Substitutions in a minibinder against a HicB family antitoxin

The target is a HicB family antitoxin from a type II toxin-antitoxin system of Nitrososphaerota, possibly a single domain of the protein. Its site spans a helix, the neighbouring strands and a loop, with hydrophobic side chains bordered by acidic ones. Nothing was tested in the laboratory; all structures and changes in binding were computed.

Target sequence: MAEKRKFTIRIQKAPEGGYSGQCLELPGAISEGETIKELKKNMTEAIELVLESLEEDAKKYKKMVIEIPN

Starting binder, 89 residues: PLAELLALDPDDPEGWPEQIEIHMAVAEELIERYEAALAADPDDEEAAETLRTLRVMLLVLERLQRKGARTPAKRAFLRRYKNEIARYA

Predicted complex (target, then binder):
């Protein structure tokens, strides 16, 4: 079951116009857009790409799962 | 490889496989540079943050290379990566 996760975006207005974004929780999840709506769309895709890249990189390590009781 | 990065046109989709390789080459060089900087000054928090970001950026670039840079969102992404990598140089 996939859960929706929250991500926080630091937004900066570019001097030449438009916006850049940096995900606070994921280094390397960065993008830009001419509008906030475009930035949100592009940042969503950037976050997904970073998560997929980290997941794929993790495959080359031994892993174990720990469940923490409620 | 920085000069090659700065000359890239991220709006040219035919050159994206080569553009990804150039981004990766510069990122790898900067990673070495920042690793050396941290070895000389382990308390340099700005360099440590930059190094973490570069390492993730390299992983993303490697995945883009395997997947191909064919989605529209990747153009904005590569443009932003170019600007960030150039800033770290």

The binder's third helix laid Val60, Arg63 and Leu64 against target Leu49. Its fourth helix set Phe77 against target Ala46 and Leu49, while Arg79 and Arg80 paired with target Glu32. Each variant was made from, and compared with, the best design so far, called the parent. All substitutions were in the binder.

The first variant combined Leu64Phe, Ala76Gly and Phe77Leu, and predicted binding was about unchanged. Phe64 still touched target Leu49, and Leu77 kept that residue while trading Ala46 for Ile30. Gly76 gave up only marginal contacts. The patch seemed to accept this exchange of hydrophobic shapes, and the parent stayed.

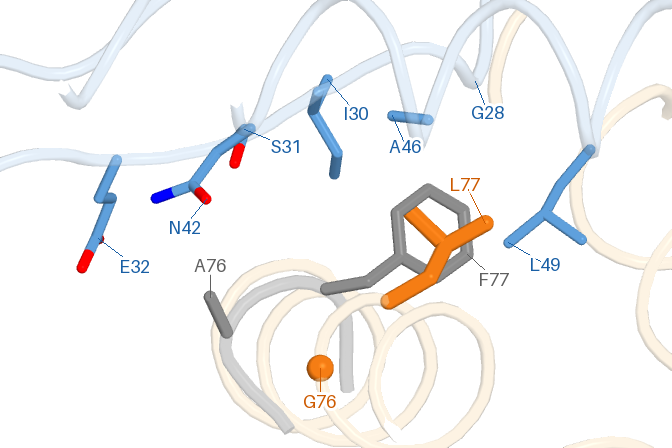
Phe77Leu and Ala76Gly near target Ile30, Ala46 and Leu49, with old side chains gray, new ones orange and target residues blue. Dashes in these pictures mark polar contacts in a single prediction; the text follows the consensus of the predictions, so the two can differ.

Arg52Lys, Ala76Ser, Phe77Tyr and Arg80Ser together also left the modelled interaction level. Lys52 leaned on target Pro27, Ser76 hydrogen-bonded to target Ser31, and Tyr77 bonded to the backbone of target Gly28. Ser80 replaced the salt bridge to target Glu32 with a bond to its backbone. Gains and losses may have cancelled, and none of these substitutions was kept.

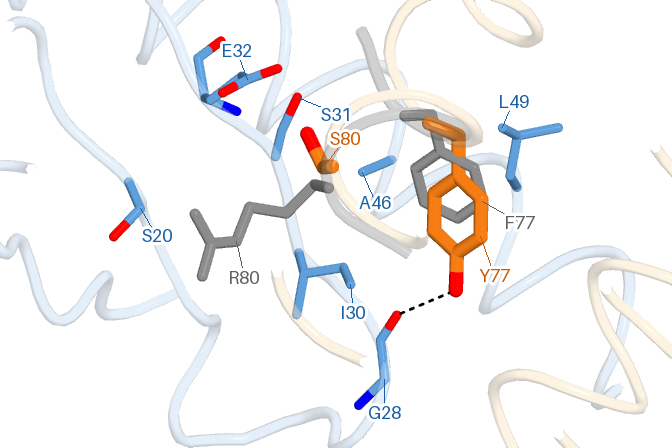
Phe77Tyr and Arg80Ser with target Gly28, Ile30, Ser31 and Glu32.

Ala73Asn with Arg80Glu brought a large predicted loss, and the binder could not be placed reliably. Ala73 had sat against target Glu45, and Arg80 had paired with target Glu32. A negative charge facing that glutamate would plausibly repel it, though the bulkier asparagine may also have contributed.

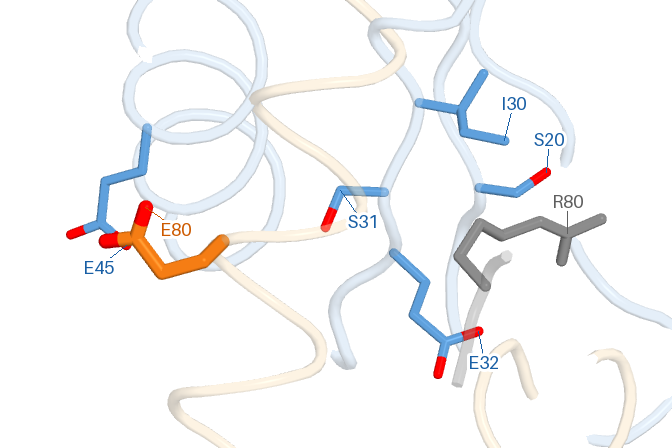
Arg80Glu laid onto the parent's pose, near target Ile30, Ser31 and Glu32.

With Pro1Ser and Phe77Tyr, the modelled interaction got stronger. Position 1 had no lasting contact with the target. Tyr77 kept target Ala46, exchanged Leu49 for Ile30 and hydrogen-bonded to the Gly28 backbone, taking over contacts from binder Tyr81. A ring tipped with a hydroxyl suits a hydrophobic patch beside an exposed backbone group, so tyrosine was the likelier contributor, although it was not tested alone. This variant became the parent.

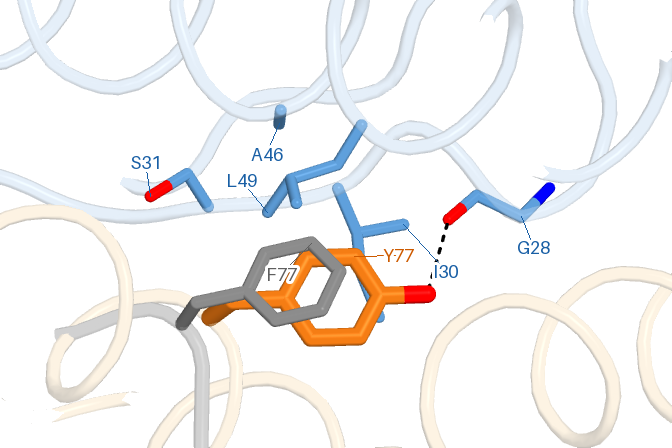
Phe77Tyr among target Gly28, Ile30, Ala46 and Leu49.

The variant carrying Met57Tyr, Leu64His and Tyr77Ala was predicted to bind much worse and had no dependable pose. Alanine could supply neither the ring nor the hydroxyl of Tyr77. Histidine also put a polar group where Leu64 had met target Leu49, and position 57 grew bulkier beside target Gly28 and Ile30. Any of these could have disrupted the fit.

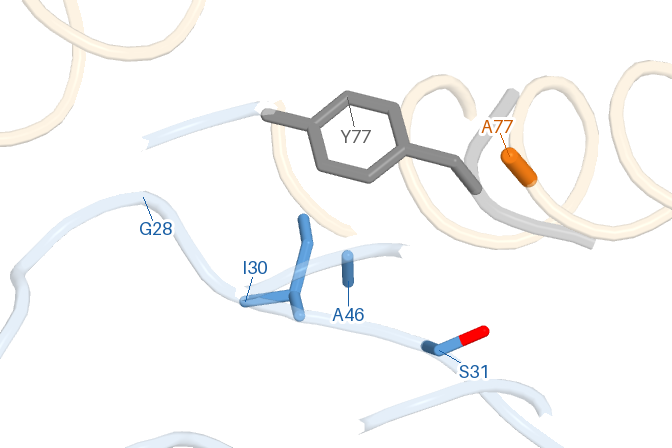
Tyr77Ala laid onto the parent's pose, beside target Gly28, Ile30 and Ala46.

Trp16Ile, Val60Ala, Arg63Asn and Ala73Gly gave a predicted gain. Ala60 kept target Leu49 but released Val50, Gly73 only grazed the target, and position 16 stayed outside the interface. Asn63 replaced a salt bridge to target Glu52 with hydrogen bonds to Glu52 and Ser53. Binder Lys67 now paired with target Glu52 and Glu56, and binder Thr71 bonded to target Glu45. Smaller side chains may have let the helices settle more favorably. All four substitutions were carried forward.

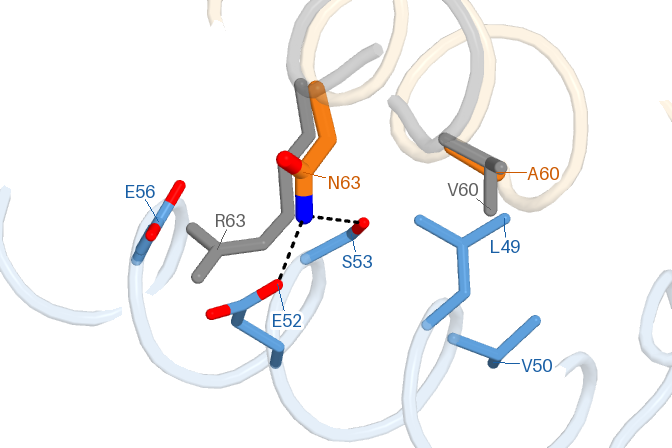
Arg63Asn and Val60Ala facing target Leu49, Val50, Glu52 and Ser53.

A large predicted loss followed from Arg70Ser, Gly73Ala and Asn83Arg. Ala73 pressed against target Asn42 and Glu45, Arg83 formed salt bridges with target Glu16 and Glu32, and position 70 remained out of contact. However, the bond from binder Thr71 to target Glu45 disappeared. The changes flanking Thr71 may have disturbed its loop, at a cost the new charge pairs did not cover.

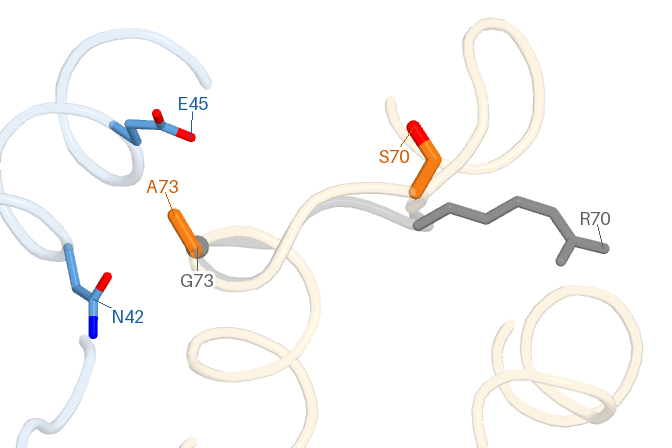
Gly73Ala and Arg70Ser, with target Asn42 and Glu45.

Pairing Leu59Trp with Gly73Asp made the modelled interaction far weaker, leaving the pose uncertain. Leu59 had rested on target Asp57, where tryptophan may have been too bulky. Aspartate would also have brought a negative charge close to target Glu45.

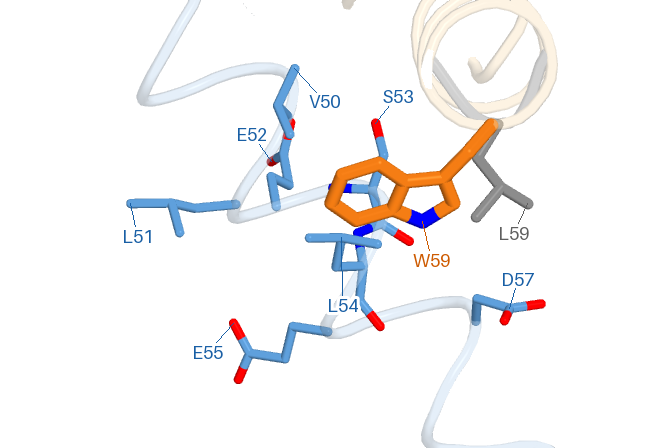
Leu59Trp laid onto the parent's pose, near target Ser53, Leu54 and Asp57.

Gly73Ser and Ala76Leu likewise produced a large predicted loss. Ser73 just brushed target Glu45, while Leu76 reached target Glu32 as well as Asn42. Binder Tyr77 and Tyr81 gained bonds to the target backbone, but Thr71 lost target Glu45, Lys67 lost target Glu56 and Met57 left target Gly28. Extra bulk at the start of the fourth helix may have pushed these partners apart.

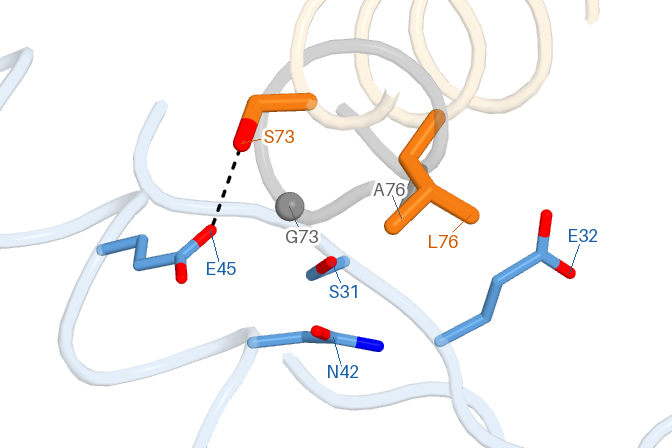
Ala76Leu and Gly73Ser near target Glu32, Asn42 and Glu45.

Predicted binding fell sharply with Ala60Val, Leu64Met and Asn83Asp. The binder shifted, moving positions 60 and 64 from target Leu49 to Ser31 and Glu32, respectively, and binder Asn63 lost Leu49 and its bond to target Glu52. Valine had fitted in earlier parents, so its size alone was an unlikely explanation. Asp83 made no lasting contact, and may have been repelled by target Glu16 and Glu32.

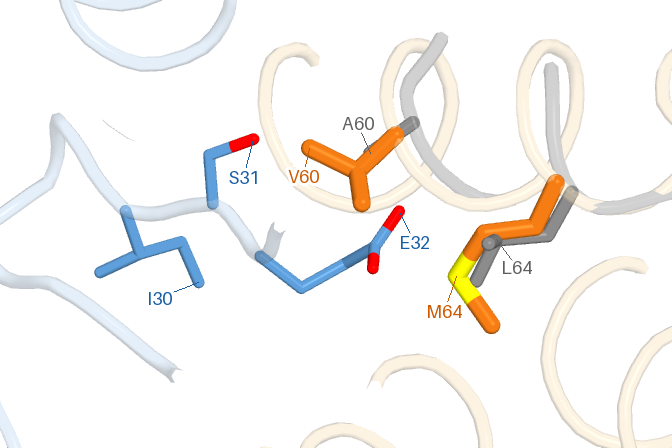
Ala60Val and Leu64Met near target Ile30, Ser31 and Glu32, with the old binder laid onto the new pose.

Met57Leu, Leu59Lys, Tyr77Lys and Glu84Asp left the modelled interaction much weaker, with no trustworthy placement. Lysine at 77 would put a charge among target Ile30, Ala46 and Leu49, a probable penalty. The other substitutions altered residues that had touched target Gly28, Asp57 and Ile30, so the cause could not be isolated.

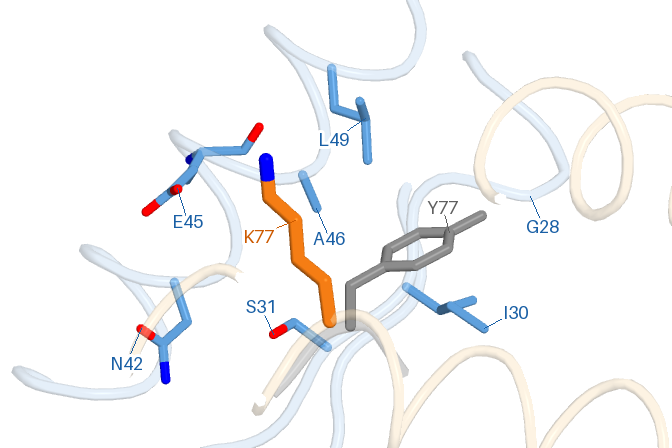
Tyr77Lys laid onto the parent's pose, among target Gly28, Ile30, Ala46 and Leu49.

The combination of Met57Asp, Tyr77Val, Arg79Met and Arg80Ile was predicted to bind far worse, again without a reliable pose. It removed both arginines that had paired with target Glu32, along with the tyrosine hydroxyl bonded to target Gly28. Hydrophobic replacements could not reproduce these polar interactions, and Asp57 added acid to a binder facing an acidic site.

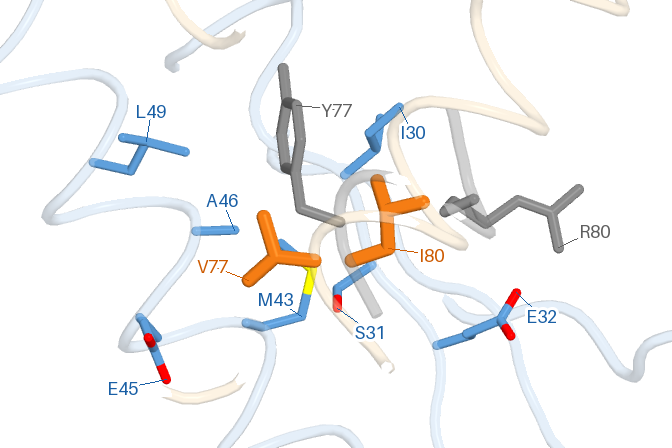
Tyr77Val and Arg80Ile laid onto the parent's pose, near target Ile30, Glu32 and Leu49.

Tyr77His with Arg79Gln caused a large predicted loss. His77 kept target Ala46 and Leu49 and made a backbone hydrogen bond with Ser31, but surrendered Gly28 and Ile30 to binder Tyr81. Gln79 hardly reached target Glu32, and binder Arg80 lost its salt bridge there too. The smaller, more polar ring and the missing charge pairs were both plausible causes.

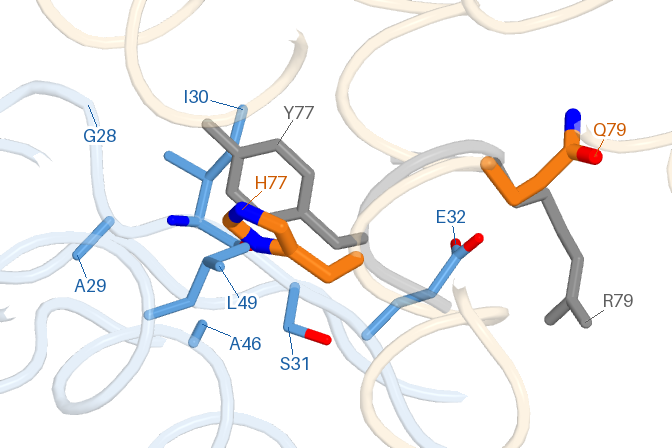
Tyr77His and Arg79Gln with target Gly28, Ile30, Ser31 and Glu32.

After Asn63Arg, Arg70Lys and Tyr81Ala, the binder was predicted to bind better. The restored Arg63 lay along target Leu49, Glu52 and Ser53 and took over the salt bridges to Glu52 and Glu56 from binder Lys67. Arginine's long stem and charged tip seemed well matched to a hydrophobic spot edged by acids. Positions 70 and 81 made little or no contact, though indirect effects remained possible. This variant became the parent.

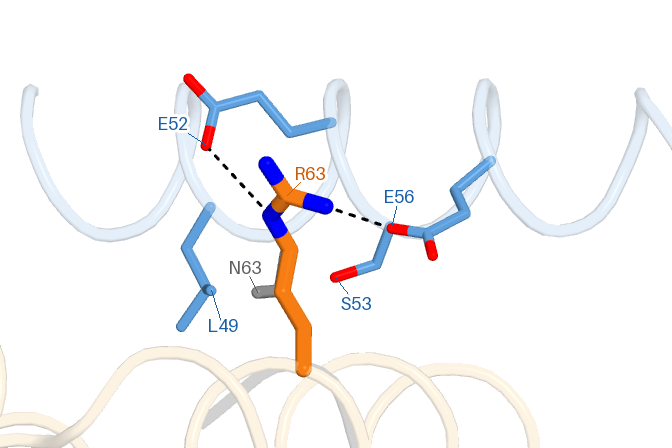
Asn63Arg facing target Leu49, Glu52, Ser53 and Glu56.

Arg80Ser and Asn83Lys made no clear difference to predicted binding. Ser80 still touched target Ile30 and Ser31 and bonded to the Ser31 backbone, while Lys83 supplied the salt bridge to target Glu32. The positive charge could apparently move a helical turn without harm, but the parent was retained.

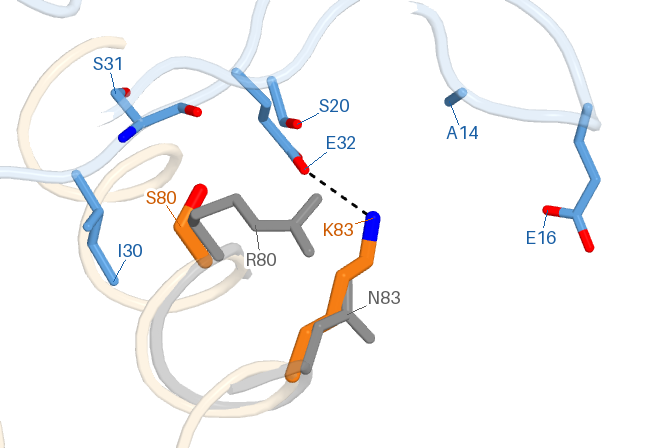
Arg80Ser and Asn83Lys near target Ile30, Ser31 and Glu32.

With Leu54Ala and Glu62Arg, the modelled interaction became much weaker. Neither position held a contact with the target before or after, so direct contacts did not explain the result. The pose moved: binder Glu84 found target Gln22, but Thr71 lost target Glu45 and Arg80 lost its bridge to target Glu32. A change within the binder's own fold was one possibility.

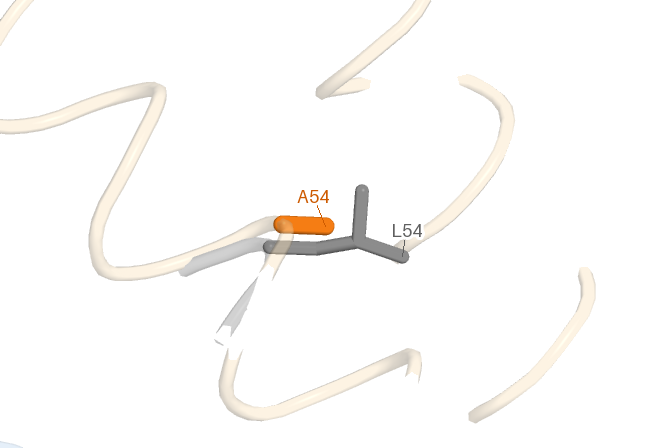
Leu54Ala, with the old binder laid onto the new pose and no target residue near enough to be drawn.

Predicted binding held roughly steady with Met57Leu, Leu64Ile, Lys74Arg and Ala76Val. Leu57 touched target Gly28 as well as Ile30, Ile64 kept target Leu49, and Val76 added target Glu32 to Asn42. Position 74 switched its salt bridge from target Glu45 to Glu52, while binder Arg80 lost its bridge to Glu32. These conservative changes seemed to balance out and were not kept.

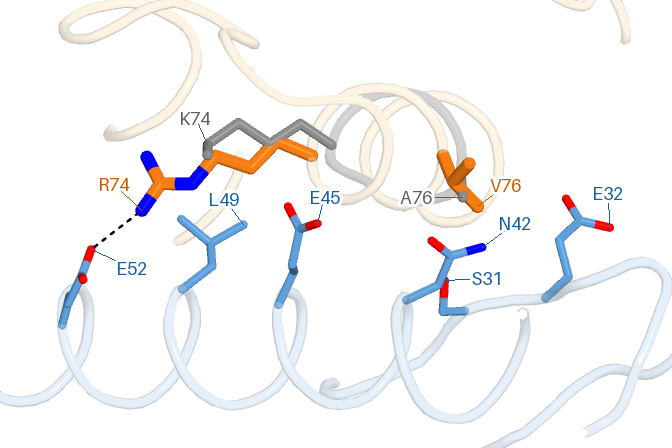
Ala76Val and Lys74Arg near target Glu32, Asn42, Glu45 and Glu52.

Arg63Gln, Leu64Ile, Ala76Gly and Arg80Gln led to a large predicted loss. Gln63 hydrogen-bonded to target Ser53 and the Leu49 backbone, but the salt bridges from position 63 to target Glu52 and Glu56, and from position 80 to Glu32, were gone. Ile64 kept target Leu49, and Gly76 let go of target Asn42. Both had been tolerated in other variants, which pointed to the removal of two positive charges as the likelier cause.

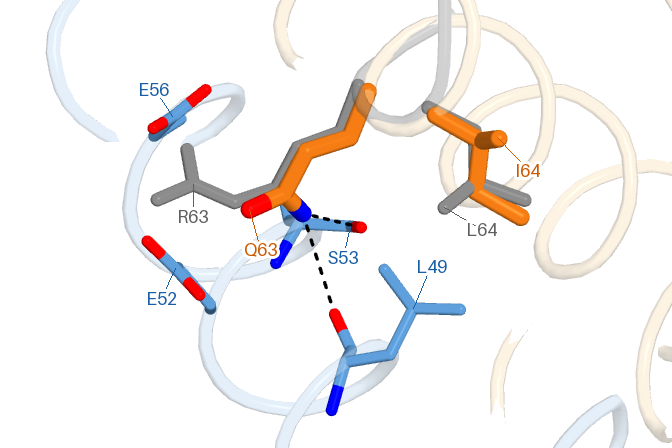
Arg63Gln and Leu64Ile facing target Leu49, Glu52, Ser53 and Glu56.

The best design overall was the variant made with Asn63Arg, Arg70Lys and Tyr81Ala. It was predicted to bind far better than the start, with a confidently modelled interface. Its net substitutions were Pro1Ser, Trp16Ile, Val60Ala, Arg70Lys, Ala73Gly, Phe77Tyr and Tyr81Ala.

Final sequence: SLAELLALDPDDPEGIPEQIEIHMAVAEELIERYEAALAADPDDEEAAETLRTLRVMLLALERLQRKGAKTPGKRAYLRRAKNEIARYA

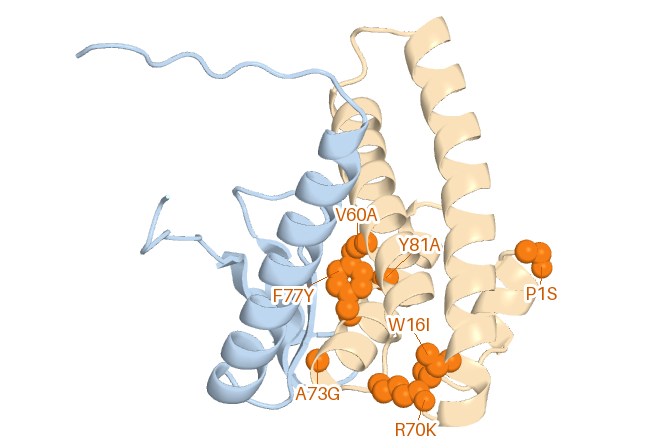
The whole final complex, with the target pale blue, the binder pale orange and side chains differing from the start as orange spheres.

The predictions favored a hydrophobic centre, with binder Val56, Met57, Ala60 and Leu64 covering the target from Pro27 and Ile30 to Leu49 and Val50. Tyrosine was preferred at binder position 77, where it could join that centre and bond to the backbone of target Gly28. Around the centre they favored positive charges: binder Arg63 and Arg66 toward target Glu52 and Glu56, Lys74 toward Glu45, and Arg79 and Arg80 toward Glu32, although serine could stand in at 80. Glycine at 73 and a modest side chain at 76 went with the bond from binder Thr71 to target Glu45.

Because substitutions always came in groups, the cautions are inferences. The predictions disfavored new acids near the target's glutamates, removal of several charge pairs at once, a very small or more polar side chain at 77, and added bulk at 73. Even positions outside the interface, such as 54 and 62, could not be assumed free to change.